Changing a minibinder against sirohydrochlorin cobaltochelatase

The target is sirohydrochlorin cobaltochelatase from Methanobacteriales.

Target sequence: MDSNSNQKPKIGVLLVGHGSRLPYGEEVINGIADIYRQEADHPVAVGFMNMSRPSIPEAINELAAMGVEKIIVTPVFLAHGVHTKHDIPHILGLDNGAEGHHHHEHEHEHEEFEFDGEIVYTEPLGADPRIAEIIRDRVKSAI

Starting binder: SRLLGREATAAEVPLLTREERYVLFLREMEKQARYALRYLRSAESEEEKAQIIYEKKQTMREFADQYEMEEEFPAVAAYYMAEVERRLRQ

Modelled complex:
Amino acid sequence: MDSNSNQKPKIGVLLVGHGSRLPYGEEVINGIADIYRQEADHPVAVGFMNMSRPSIPEAINELAAMGVEKIIVTPVFLAHGVHTKHDIPHILGLDNGAEGHHHHEHEHEHEEFEFDGEIVYTEPLGADPRIAEIIRDRVKSAI
Amino acid sequence: SRLLGREATAAEVPLLTREERYVLFLREMEKQARYALRYLRSAESEEEKAQIIYEKKQTMREFADQYEMEEEFPAVAAYYMAEVERRLRQ
Repeated sequence: MDSNSNQKPKIGVLLVGHGSRLPYGEEVINGIADIYRQEADHPVAVGFMNMSRPSIPEAINELAAMGVEKIIVTPVFLAHGVHTKHDIPHILGLDNGAEGHHHHEHEHEHEEFEFDGEIVYTEPLGADPRIAEIIRDRVKSAI
Repeated sequence: SRLLGREATAAEVPLLTREERYVLFLREMEKQARYALRYLRSAESEEEKAQIIYEKKQTMREFADQYEMEEEFPAVAAYYMAEVERRLRQ
């Protein structure tokens, strides 16, 4: 009866950044993850599309090794583009309604992960009032 | 001499020979072209197709910068994008 024991899936969060040869973007994404972890009660991993480590598949494998059953993937991008609409969903195995693994072998597979649980892909940050507040602060500091 | 089976990291690029960087760059260009073709076949408008082409060329340029292959980029990108266009017409 009570309670409580209804099991929600054990959740992990993957924050996705672009990645680059220079460390500046990587440092920002890792910093955002550190801030988010202060309030989170679930594991938080960071994965990068290009050049920076860990890659998205590596980060998913890390979360899977922690025993999560659901991974919520959030792209740390301001807006949609080919990366968020196509590249990241493709890497996740979600493009065109696919549910994880492809049953057709249309491409060479060289960036894969092992995770049988649910992957949910969210929207990017978008036009959020909190971002406008950050802008206001930056502008006020330069006046 | 032994090539990575994956994309190089920022720390690894300076350790590669120019020939090794060129091979990894070409592998990445081929991958990006395959992605472009997949996305273009599912695109629903000419505007969406144009945006995909534009952004994929920018991605290819980013990899040229990352592998220090800027001199080779124009010819390589033209080759792979021409192949994408040819296959799209089939």

All structures and binding effects here are computed, not measured.

The first step changes the binder's Tyr35 to Thr and Gln66 to Phe. Tyr35, on helix 2, rests against the target's His90, and Gln66, on helix 3, against its Met51. In this binder, the pair is predicted to boost binding, and the variant becomes the current lead. Thr35 only grazes the target's Asp87 and His90, while Phe66 lies against Met51 and Arg21 and makes a backbone hydrogen bond to the latter. The added nonpolar contact may help, but neither change can be credited alone.

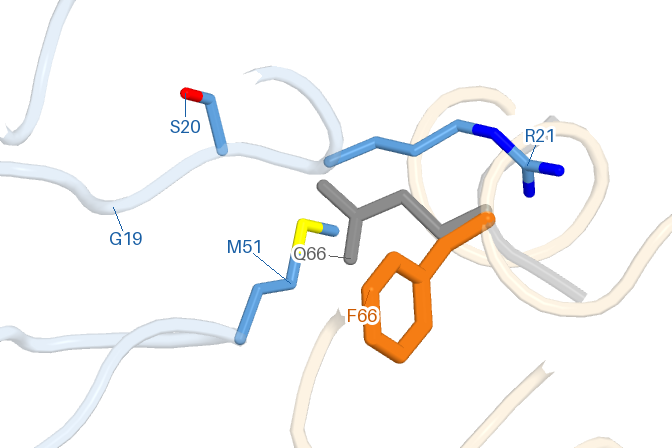
Gln66 to Phe beside the target's Arg21 and Met51, with the old side chain gray, the new one orange and target residues blue. Each close-up shows one of several predicted models, with close polar atoms joined by dashes; the description keeps to bonds found in a majority of the models.

Next comes Gly5 to Ala, in a binder loop with no lasting hold on the target. The variant is predicted to bind about as well as the current lead, which stays. Alanine makes no stable contact either, so its methyl group probably has little to act on.

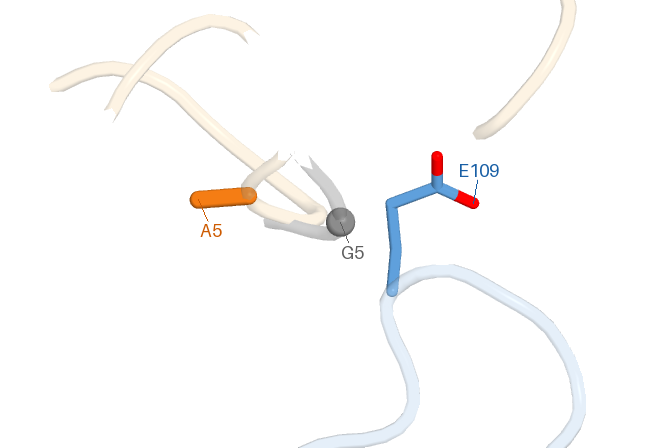
Gly5 to Ala, shown with the target's Glu109.

Tyr39 to Lys and Lys56 to Leu come together. Tyr39, on helix 2, sits against the target's Val82, His86 and Asp87 and hydrogen-bonds to Asp87, while Lys56, on helix 3, forms a salt bridge with the same aspartate. The predicted effect on binding is strongly unfavorable. No reliable bound structure emerges. Replacing both partners of Asp87 is a plausible cause, though this step cannot divide the blame.

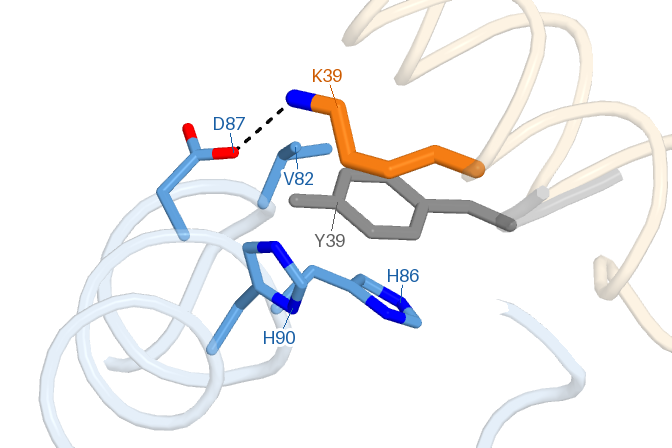
Tyr39 to Lys among the target's Val82, His86, Asp87 and His90.

Another step changes Arg41 to Lys, at a helix 2 position with no regular target partner. Following this change, the target is expected to be bound about as well as before, and the current lead stands. Lysine keeps the positive charge and also stays clear of the interface, which probably explains the indifference.

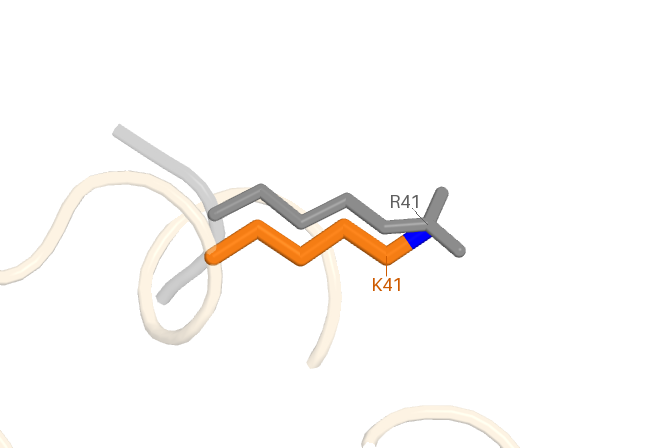
Arg41 to Lys, with no target residue near enough to draw.

Phe66 to Trp enlarges the ring lying against the target's Arg21 and Met51. In this binder, the change reduces predicted binding and is dropped. Tryptophan touches both residues but lacks the backbone hydrogen bond to Arg21. Elsewhere, the binder's Asp65 settles against Arg21, and its Glu62 loses a hydrogen bond to the target's His18. The bulkier ring may fit this spot less comfortably.

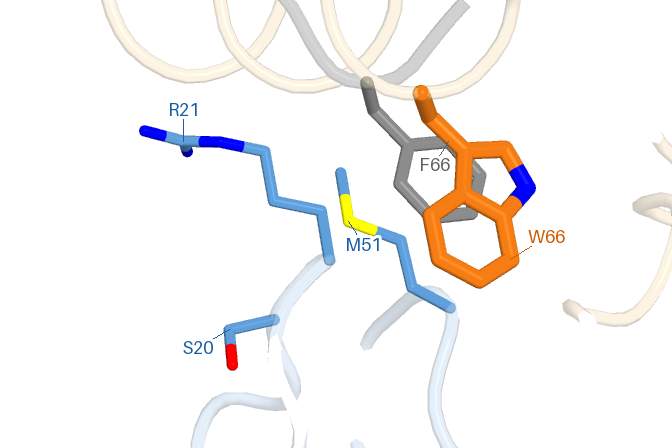
Phe66 to Trp near the target's Ser20, Arg21 and Met51.

Thr35 to Trp replaces the small residue that just brushes the target's Asp87 and His90. The variant is predicted to be a better binder than the current lead, and takes its place. Trp35 lies against the target's Asp87, His90, Ile91 and His110. Its broad indole ring likely covers surface that threonine is too short to reach, including the nonpolar side chain of Ile91.

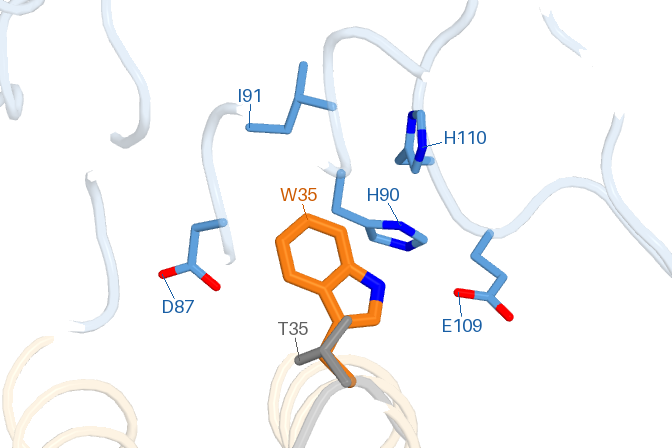
Thr35 to Trp with the target's Asp87, His90, Ile91 and His110.

Phe66 to Met returns to the ring that contacts the target's Arg21 and Met51. The computed effect on binding is favorable, and the current lead now carries Trp35 and Met66. Methionine keeps only the Met51 contact, but the binder's Thr9 now meets the target's Met51 and Ser52, and its Asp65 rests against Arg21. A slim, flexible nonpolar chain may let its neighbors settle better than either aromatic ring does.

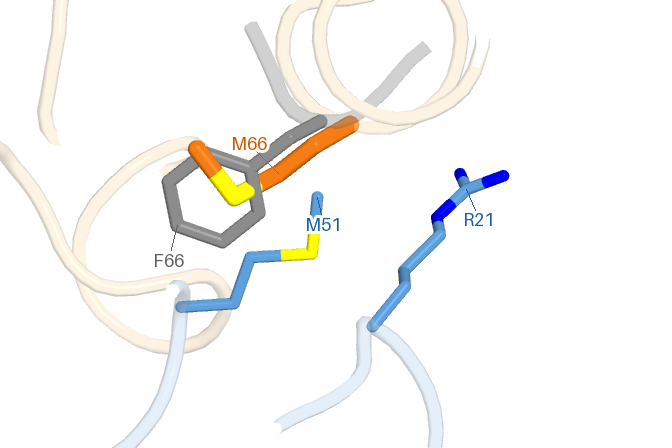
Phe66 to Met beside the target's Arg21 and Met51.

Glu12 to Arg reverses a charge on helix 1, where the glutamate has no consistent target contact. Following this change, the target is predicted to be bound far worse than by the current lead. Arg12 sits near the target's Arg53, so repulsion between positive charges is a likely cause. The binder's Arg6 leaves Arg53 and its Thr9 leaves Ser52, although Glu62 regains its hydrogen bond to the target's His18.

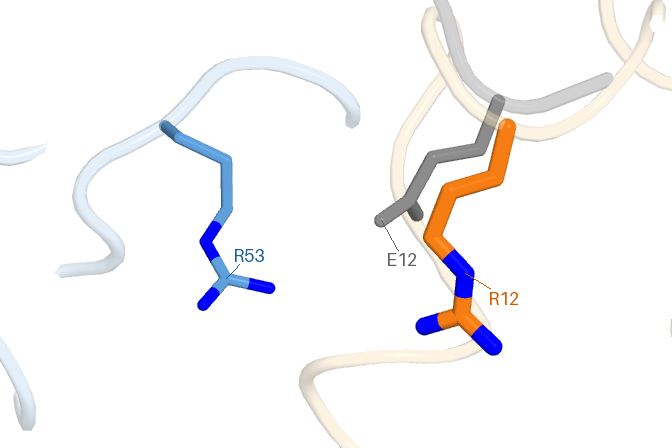
Glu12 to Arg near the target's Arg53.

Ile52 to Phe alters a helix 3 residue that lightly touches the target's Val82 and His86. In this binder, the change is predicted to reduce binding sharply. Phe52 presses against His86, but the binder's Tyr39 loses its contacts with Val82 and Asp87, hydrogen bond included. The new ring seems to crowd out a more valuable neighbor.

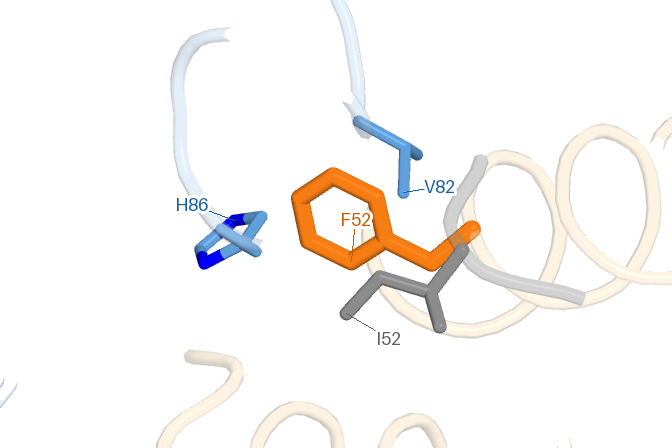
Ile52 to Phe beside the target's Val82 and His86.

Glu55 to Met is paired with Glu68 to Trp. Glu55, on helix 3, lies against the target's Gly81 and Val82 and hydrogen-bonds to the Val82 backbone, while Glu68, in a loop, has no settled contact. The variant is predicted to be a worse binder than the current lead. Met55 touches only Val82, Trp68 finds no partner, and the binder's Tyr39 slips off Val82. The lost hydrogen bond is a reasonable suspect, but the changes are not separated.

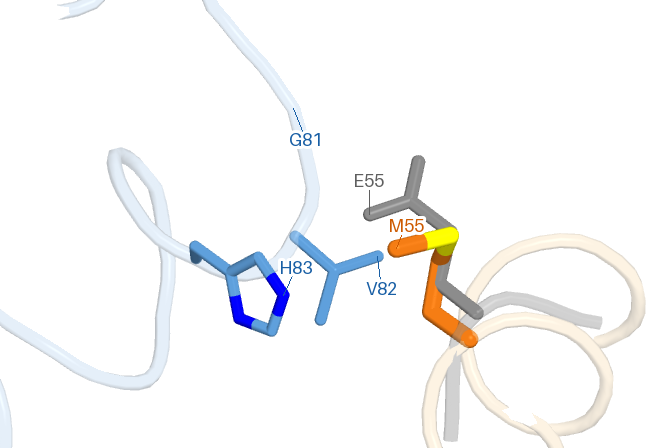
Glu55 to Met with the target's Gly81, Val82 and His83.

The next step combines Arg38 to Phe with Met66 to Gln. Arg38, on helix 2, leans on the target's His90 and forms a salt bridge with Asp95, while Met66 contacts the target's Met51. The computed effect on binding is strongly unfavorable. The variant has no dependable placement on the target. The starting binder is placed well enough with Gln66, which casts suspicion on Phe38, though both changes may contribute.

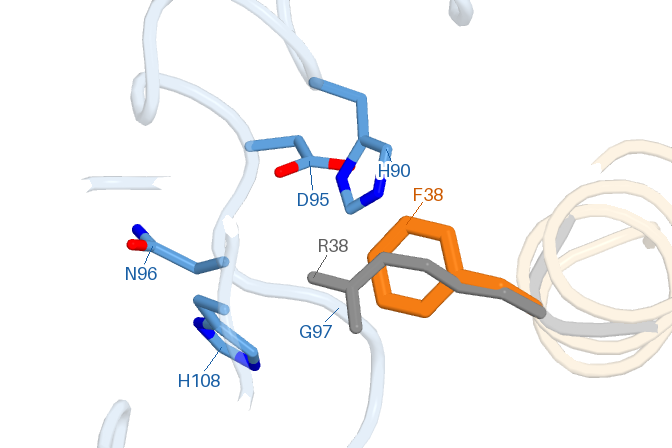
Arg38 to Phe, laid onto the earlier design's pose, with the target's His90, Asp95 and Asn96.

Thr59 to His comes with Glu68 to Phe. Thr59, on helix 3, skims the target's Asn50 and His83, and Glu68 has no stable partner. Following these changes, the target is expected to be bound about as well as by the current lead, which is kept. His59 hydrogen-bonds to Asn50 and rests on His83, and Phe68 grazes the target's Arg21. The binder's Glu62 regains the target's His18, but its Thr9 loses Ser52 and its Glu48 loses a hydrogen bond to His86. Gains and losses may cancel.

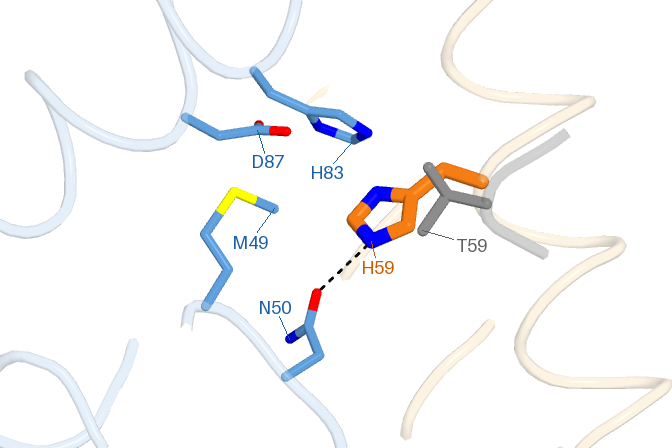
Thr59 to His near the target's Asn50 and His83.

Tyr39 to Leu replaces the ring that, in the current lead, touches the target's Val82, His86, Asp87 and His90 and hydrogen-bonds to Asp87. In this binder, the change greatly reduces predicted binding. No convincing complex forms, even with Lys56 intact. Leucine, like the earlier lysine, lacks both the flat ring and the hydroxyl, and either or both may be needed.

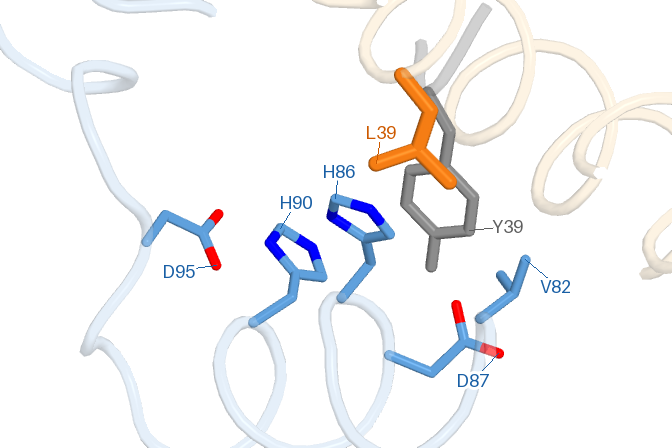
Tyr39 to Leu among the target's Val82, His86, Asp87 and His90.

Glu12 to Asp and Arg38 to Lys both preserve charge. Glu12 has no regular target contact, and Arg38 meets the target's His90 and Asp95. The variant is predicted to bind about as well as the current lead, and is not carried forward. Asp12 stays unengaged, while Lys38 keeps His90 but loses the salt bridge to Asp95. That bridge therefore looks dispensable, at least in this pairing.

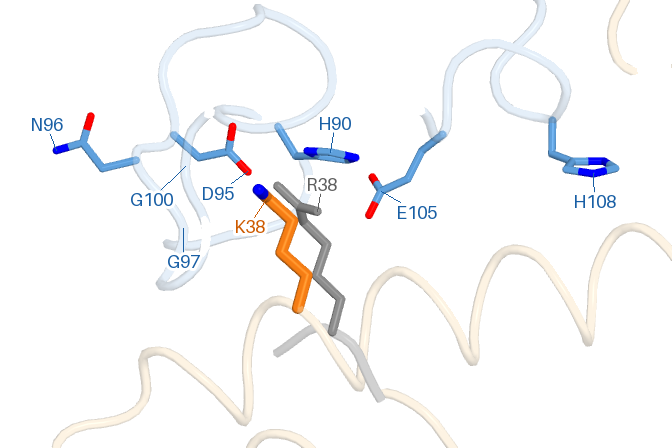
Arg38 to Lys with the target's His90, Asp95 and Asn96.

Phe63 to Ile changes a helix 3 ring that rests on the target's Asn50 and Met51. The predicted effect on binding is strongly unfavorable. Ile63 makes no lasting contact, probably because the shorter, branched chain cannot reach as far. The binder's Val13, Trp35 and Ile52 pick up target contacts, but its Thr9, Glu48 and Asp65 each give some up.

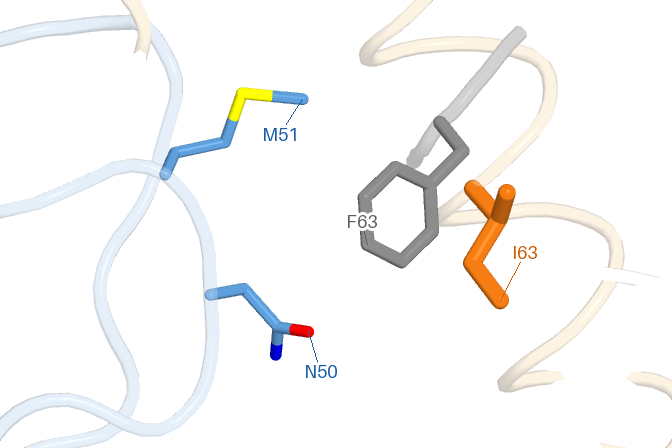
Phe63 to Ile beside the target's Asn50 and Met51.

Arg34 to Lys is tried with Phe63 to Val. Arg34, on helix 2, just brushes the target's Glu109, and Phe63 covers the target's Asn50 and Met51. Following these changes, the target is predicted to be bound worse than by the current lead. Valine, like isoleucine, loses touch with the target, while the binder's Lys34 and Lys31 both meet Glu109. Those contacts might soften the loss of the ring, but Lys34 is not tested alone.

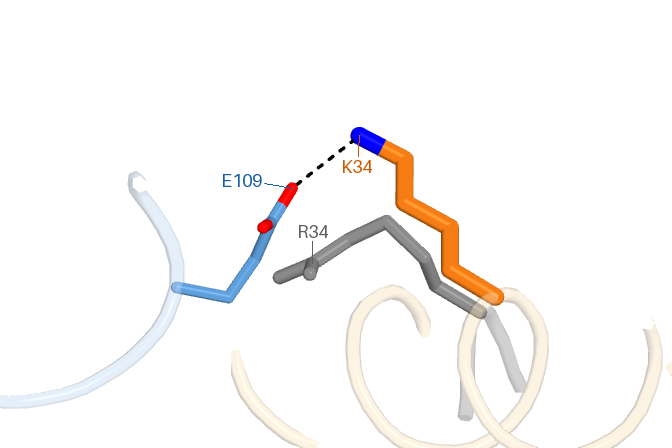
Arg34 to Lys near the target's Glu109.

Lys56 to Gln neutralizes the residue that forms a salt bridge with the target's Asp87. In this binder, the change is predicted to reduce binding steeply. Gln56 only skims Val82 and Asp87, and the binder's Thr9, Glu48 and Asp65 lose target contacts, though Glu62 regains one. Polarity alone apparently cannot replace a positive charge here.

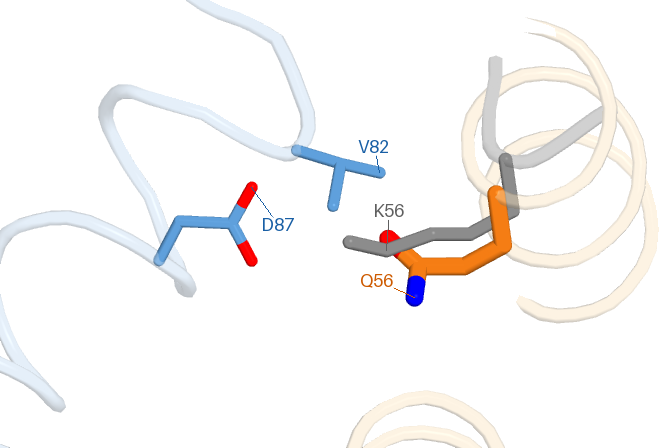
Lys56 to Gln with the target's Val82 and Asp87.

Phe63 to Gln puts a polar chain in place of the ring on the target's Asn50 and Met51. The variant is predicted to be a worse binder than the current lead. Gln63 hydrogen-bonds to Asn50, but the binder shifts on the target. Its Val13, Ile52 and Thr59 gain contacts, while its Thr9 leaves Met51 and Ser52 and its Glu48 lets go of His86. As with isoleucine and valine, the ring's broad packing seems to be what is missing.

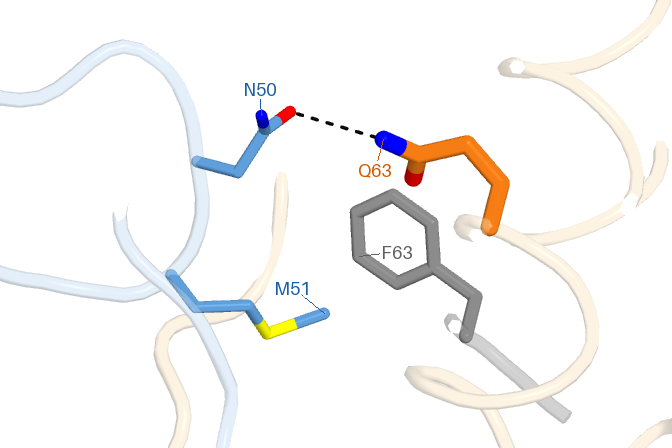
Phe63 to Gln beside the target's Asn50 and Met51.

The best design overall differs from the start by Tyr35 to Trp and Gln66 to Met. It is predicted to bind far better, with a confidently modelled interface.

Final binder: SRLLGREATAAEVPLLTREERYVLFLREMEKQARWALRYLRSAESEEEKAQIIYEKKQTMREFADMYEMEEEFPAVAAYYMAEVERRLRQ

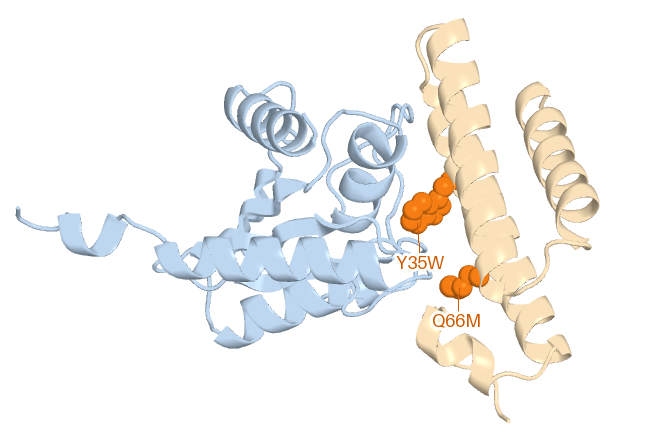
The whole final complex, with the target pale blue, the binder pale orange and the side chains that differ from the start as orange spheres.

The predictions favor a binder that holds two areas of this target. On the helical surface from Val82 to Ile91, they favor meeting the target's Asp87 with a hydrogen-bonding aromatic, the binder's Tyr39, and a positive charge, its Lys56. A large ring at binder position 35 suits the target's His90 and Ile91. Position 38 appears to accept arginine or lysine against His90, and Glu55, bonded to the target's Val82 backbone, looks worth keeping, though both positions are changed only in pairs.

On the target loops carrying Arg21, Asn50 and Met51, the predictions favor phenylalanine at binder position 63 and flexible, nonpolar methionine at 66, with the binder's Thr9, Ala10 and Asp65 adding contacts alongside. They disfavor a positive charge at binder position 12 near the target's Arg53, a ring at 52 that disturbs Tyr39, tryptophan at 66, and smaller side chains at 63. A new contact counts for little in these models when it costs the binder its existing hold.